Client: What are we starting from, and how does it sit?

The target, a bacterial DUF1919 domain-containing protein: MTMRIKFLRNIEKKVKGIINRLFINKTEFSIISNNCWGTFIYKKYGLNYQSPFVNLFVFAPDYIELLENFSMKILRNISFIEHKDSRHKEELISLGIYESDYPIGVLEDKYELHFLHYSTQKDAKEKWLKRINRINTKKLIFKFSAD

The starting 94-residue minibinder: MSREEKRKENEKLVERFFKKRKKKGSDRIPLYRRSPKTGRTDFFLIEDNDPSESDEDDIEHLLELLEKLTEEDDKDYSSAEEELEDFDDFEDED

Consultant: The binder's second strand pairs with the target's strand at Leu140, Phe142 and Phe144. Its first helix lies against target Ile64 and Leu67, its second against Ile24 and Trp37, and its acidic tail meets Lys130 and Arg134. All structures are computed, and every statement about binding is a prediction from a modeled interface, not a measurement.

Client: What does E83Q do in the binder's third helix?

Consultant: Predicted stability stays about level. Glu83 only grazes target Lys43, while the neutral glutamine makes a backbone hydrogen bond to target His117, with no evident benefit.

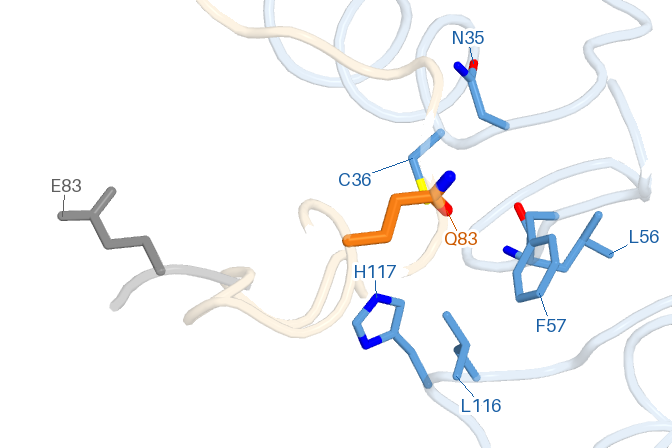
E83Q near target Asn35, Cys36 and His117, with the old side chain gray, the new one orange and target residues blue. These views use one predicted model apiece and draw its polar contacts as dashes; the text goes by what most predictions agree on, which may be fewer bonds.

Client: And E91K, in the tail?

Consultant: The complex is predicted to be about as stable as before. Lysine rests against target Asn48, which glutamate hardly reaches, so the charge here seems unimportant.

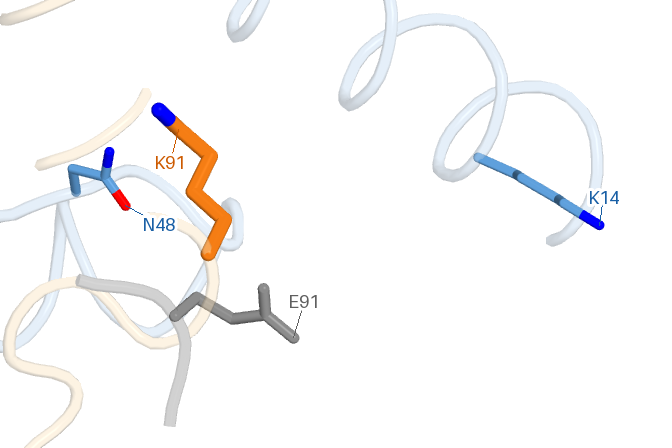
E91K with target Lys14 and Asn48.

Client: What about L13K+F17L+D42E+I46K?

Consultant: This variant is predicted to destabilize the complex. In the first helix, Lys13 shifts from target Pro61 to Ile64, and the smaller Leu17 loses Ile64. Loop residue 42 keeps its salt bridge to target Lys143, and strand residue 46 stays peripheral. Poorer hydrophobic cover around Ile64 may be responsible, though no replacement is isolated.

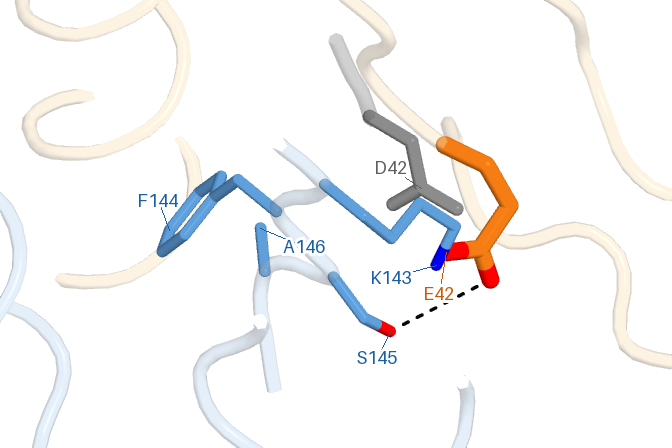
D42E with target Lys143, Phe144, Ser145 and Ala146.

Client: How does D73F fare in the second helix?

Consultant: It is predicted to stabilize the complex. Asp73 has no lasting contact, whereas phenylalanine settles against target Cys36, Trp37 and Phe40. The ring probably buries an aromatic patch that a short, charged side chain leaves unused. This variant becomes the parent sequence.

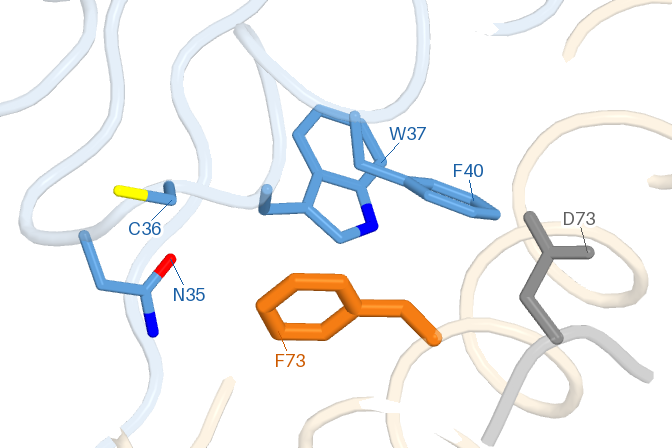
D73F with target Cys36, Trp37 and Phe40.

Client: What happens with D86N?

Consultant: No real change in stability is predicted. This third-helix aspartate brushes target Lys43 and the asparagine has no regular partner, so little seems at stake.

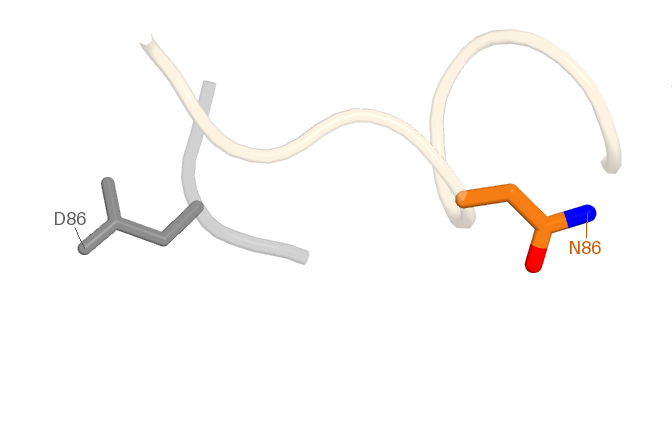
D86N, with no target residue near enough to draw.

Client: And L45Q+E47N+L69F+L84F?

Consultant: Together they are predicted to destabilize the complex greatly. Strand residues 45 and 47 keep their backbone hydrogen bonds, but Gln45 loses leucine's packing against target Phe142. In the second helix, Phe69 gains target Trp37 while giving up Phe40 and Tyr45. Phe84 reaches target His117. The lost packing at 45 or 69 could explain the result.

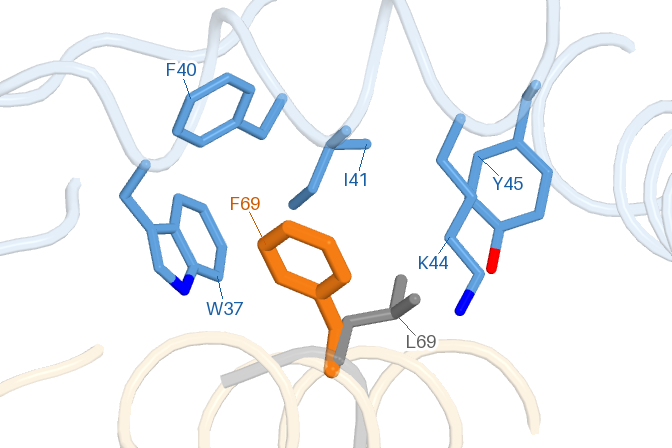
L69F with target Trp37, Phe40, Ile41, Lys44 and Tyr45.

Client: What does T41V+D58E+H61A+F87K do?

Consultant: It leaves predicted stability essentially unchanged. Loop residue 41 remains marginal, and second-helix residues 58 and 61 still touch target Phe23. In the third helix, Lys87 trades phenylalanine's contacts with target Thr39, Lys43 and Asn55 for His117. These positions appear tolerant.

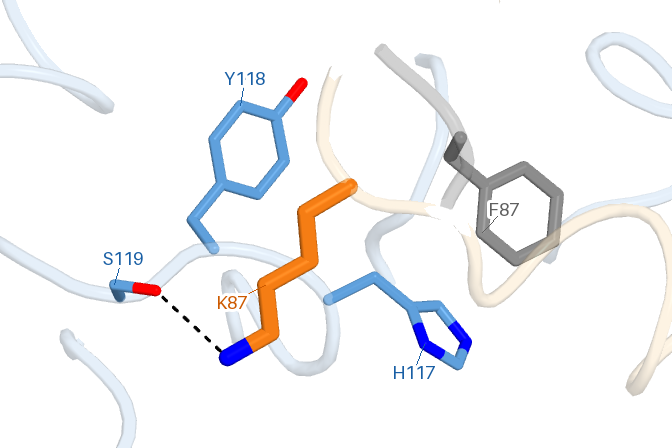
F87K with target His117, Tyr118 and Ser119.

Client: How about E47H, in the paired strand?

Consultant: The predicted effect is neutral. Side-chain packing moves from target Phe142 to Leu140, but the backbone hydrogen bond to Leu140 persists. That bond needs no particular side chain, which may explain the tolerance.

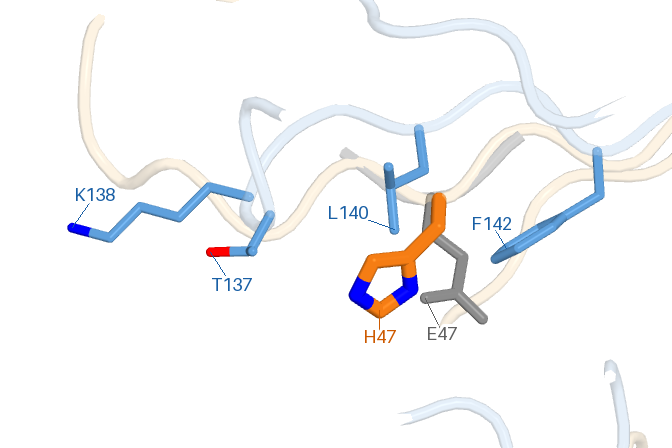
E47H with target Lys138, Leu140 and Phe142.

Client: And L13A+L66Q+F73R+E82D?

Consultant: This set is predicted to destabilize the complex severely. The pose shifts, and Arg73 has none of phenylalanine's contacts with the aromatic patch. Gln66, also in the second helix, loses leucine's packing on target Trp37 and Ile141. Ala13 keeps only target Ile64, and third-helix Asp82 hardly touches anything. Removing several hydrophobic side chains at once is the likely cause.

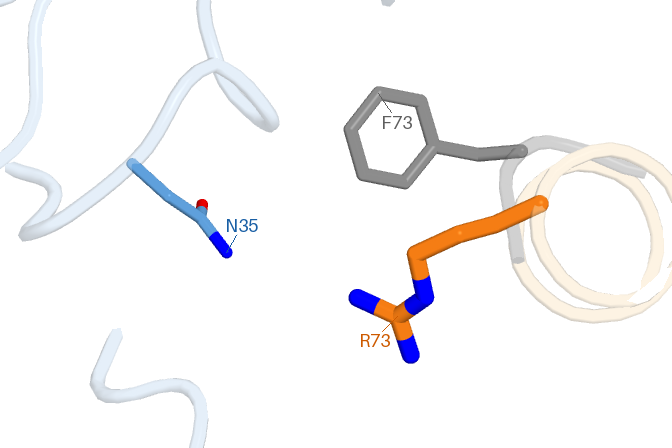
F73R with target Asn35.

Client: What does D58E do alone?

Consultant: Stability is predicted to hold steady. The longer acid loosens its contact with target Phe23, which suggests that this contact contributes little.

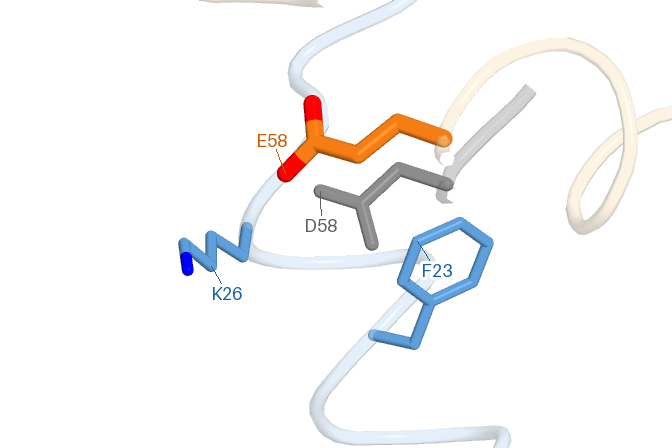
D58E with target Phe23 and Lys26.

Client: And F87Q?

Consultant: It is predicted neither to stabilize nor to destabilize the complex appreciably. Glutamine gives up the ring's packing on target Thr39, Lys43 and Asn55, so even a well-connected residue can apparently be dispensable.

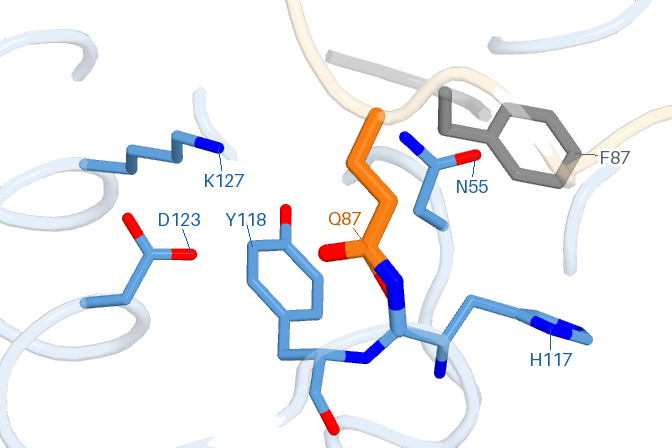
F87Q with target Asn55, His117 and Lys127.

Client: What comes of E9R+L13F+L65Q+E83Q?

Consultant: The combination is predicted to stabilize the complex. In the first helix, Glu9 has no stable partner, but Arg9 lies against target Ile64 and forms a salt bridge with Asp147. Phe13 leaves target Ala60 and Pro61 to span Ile64, Leu67, Glu68 and Phe144. In the second helix, Gln65 exchanges packing on target Asn20 and Ile24 for a hydrogen bond to Tyr45, while Gln83 stays marginal. Complementary charge and fuller hydrophobic packing plausibly help, but the credit cannot be divided. All four replacements join Phe73 in the parent sequence.

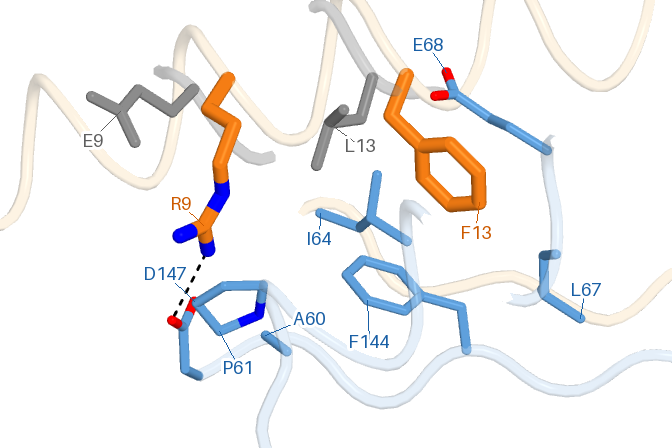
L13F and E9R with target Ile64, Leu67, Glu68, Phe144 and Asp147.

Client: What about R9F+F13Y+F44Q+N49Q?

Consultant: These replacements are predicted to destabilize the complex sharply. Phe9 touches target Pro61 and loses the Asp147 salt bridge. Tyr13 retains only target Ile64, perhaps because its hydroxyl suits the hydrophobic site poorly. On the strand, Gln44 loses target Trp37, while loop residue 49 keeps its hold on Lys138. Any of those losses could contribute.

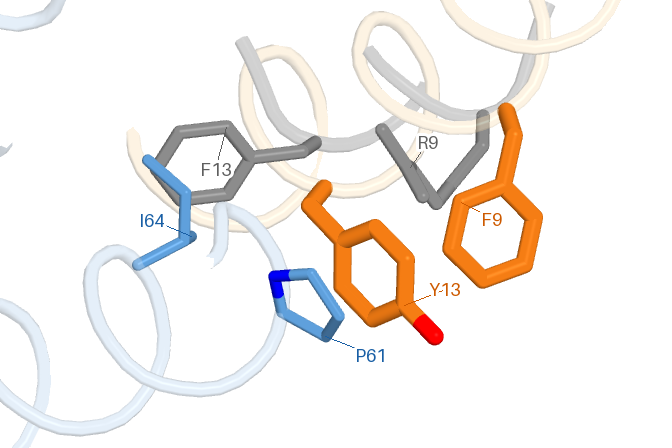
F13Y and R9F with target Pro61 and Ile64.

Client: And R21M+E53D+H61E+F87K?

Consultant: The variant is predicted to destabilize the complex. First-helix Met21 loses arginine's contact with target Phe142, and Lys87 loses the ring's packing around target Cys36, Phe40 and His117. Loop residue 53 stays marginal, and Glu61 still meets target Phe23. Since the earlier parent tolerates losing Phe87, the contacts do not single out a cause.

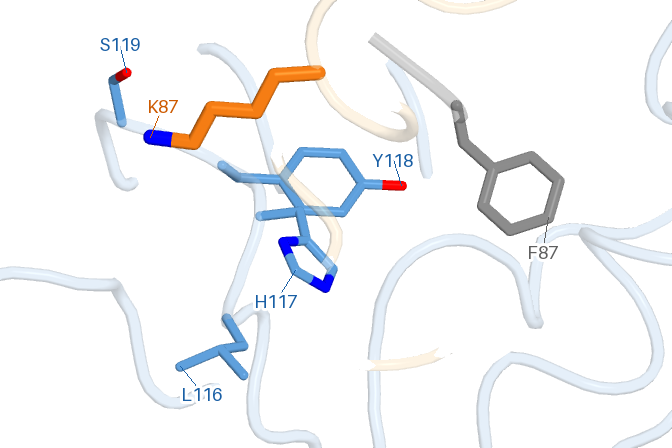
F87K with target Leu116, His117 and Tyr118.

Client: What does L69W do?

Consultant: By itself it is predicted to destabilize the complex greatly. Leucine fits among target Phe40, Ile41, Lys44 and Tyr45. Tryptophan adds Ile24, Trp37 and a hydrogen bond to Tyr45, but loses Phe40 and Lys44, and binder Arg9 loses its salt bridge some distance away. The ring is probably too bulky for the binder to seat as before, which also fits the Phe69 variant.

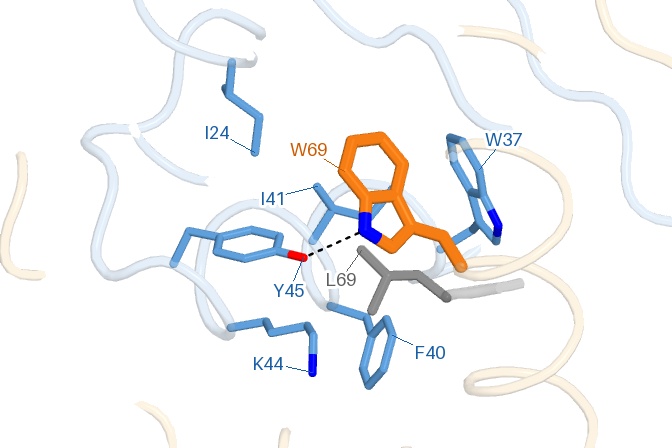
L69W with target Trp37, Phe40, Ile41, Lys44 and Tyr45.

Client: And K6F+R9G+D58Y+E72K?

Consultant: They are predicted to destabilize the complex heavily. First-helix Phe6 and Gly9 both lose target Asp147. In the second helix, Lys72 replaces a salt bridge to target Lys44 with neighboring like charges. Tyr58 gains a hydrogen bond to the backbone of target Lys26, which seemingly cannot offset the poorer charge pairing.

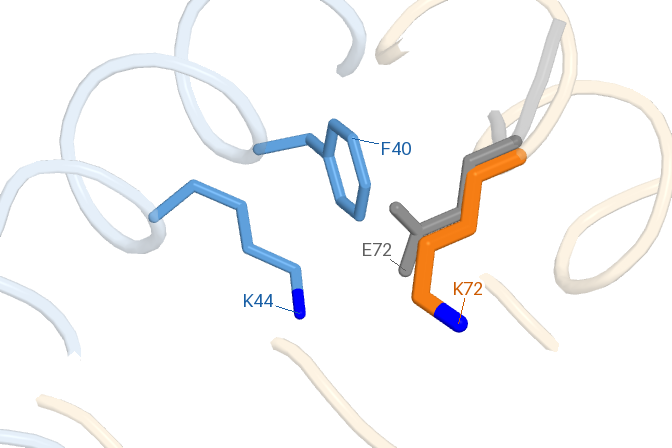
E72K with target Phe40 and Lys44.

Client: Which design comes out best overall?

Consultant: The parent sequence carrying E9R+L13F+L65Q+D73F+E83Q. It is predicted to form a far more stable complex than the starting design, with a confidently modeled interface.

Its sequence: MSREEKRKRNEKFVERFFKKRKKKGSDRIPLYRRSPKTGRTDFFLIEDNDPSESDEDDIEHLLEQLEKLTEEFDKDYSSAEEQLEDFDDFEDED

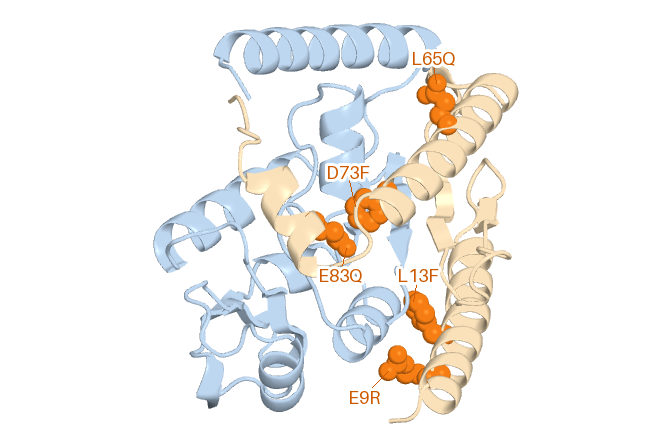
The final complex, with the target pale blue, the binder pale orange and side chains that differ from the start as orange spheres.

Client: So what does this target want from a binder?

Consultant: The predictions favor a strand paired with target Leu140, Phe142 and Phe144, flanked by closely fitting hydrophobic side chains. The clearest evidence is for binder Phe73 against target Trp37 and Phe40, and for leucine rather than a bulky ring at binder position 69.

Combined variants also favor binder Phe13 over target Ile64 and Phe144, hydrophobic residues at binder positions 17, 44, 45 and 66, and charge pairs joining binder Arg9 to target Asp147 and binder Glu72 to target Lys44. Binder positions 47, 58, 83, 86, 87 and 91 tolerate the single replacements tried. The predictions argue against stripping hydrophobic cover from the central patches, placing like charges together, or assuming that a larger side chain fits better.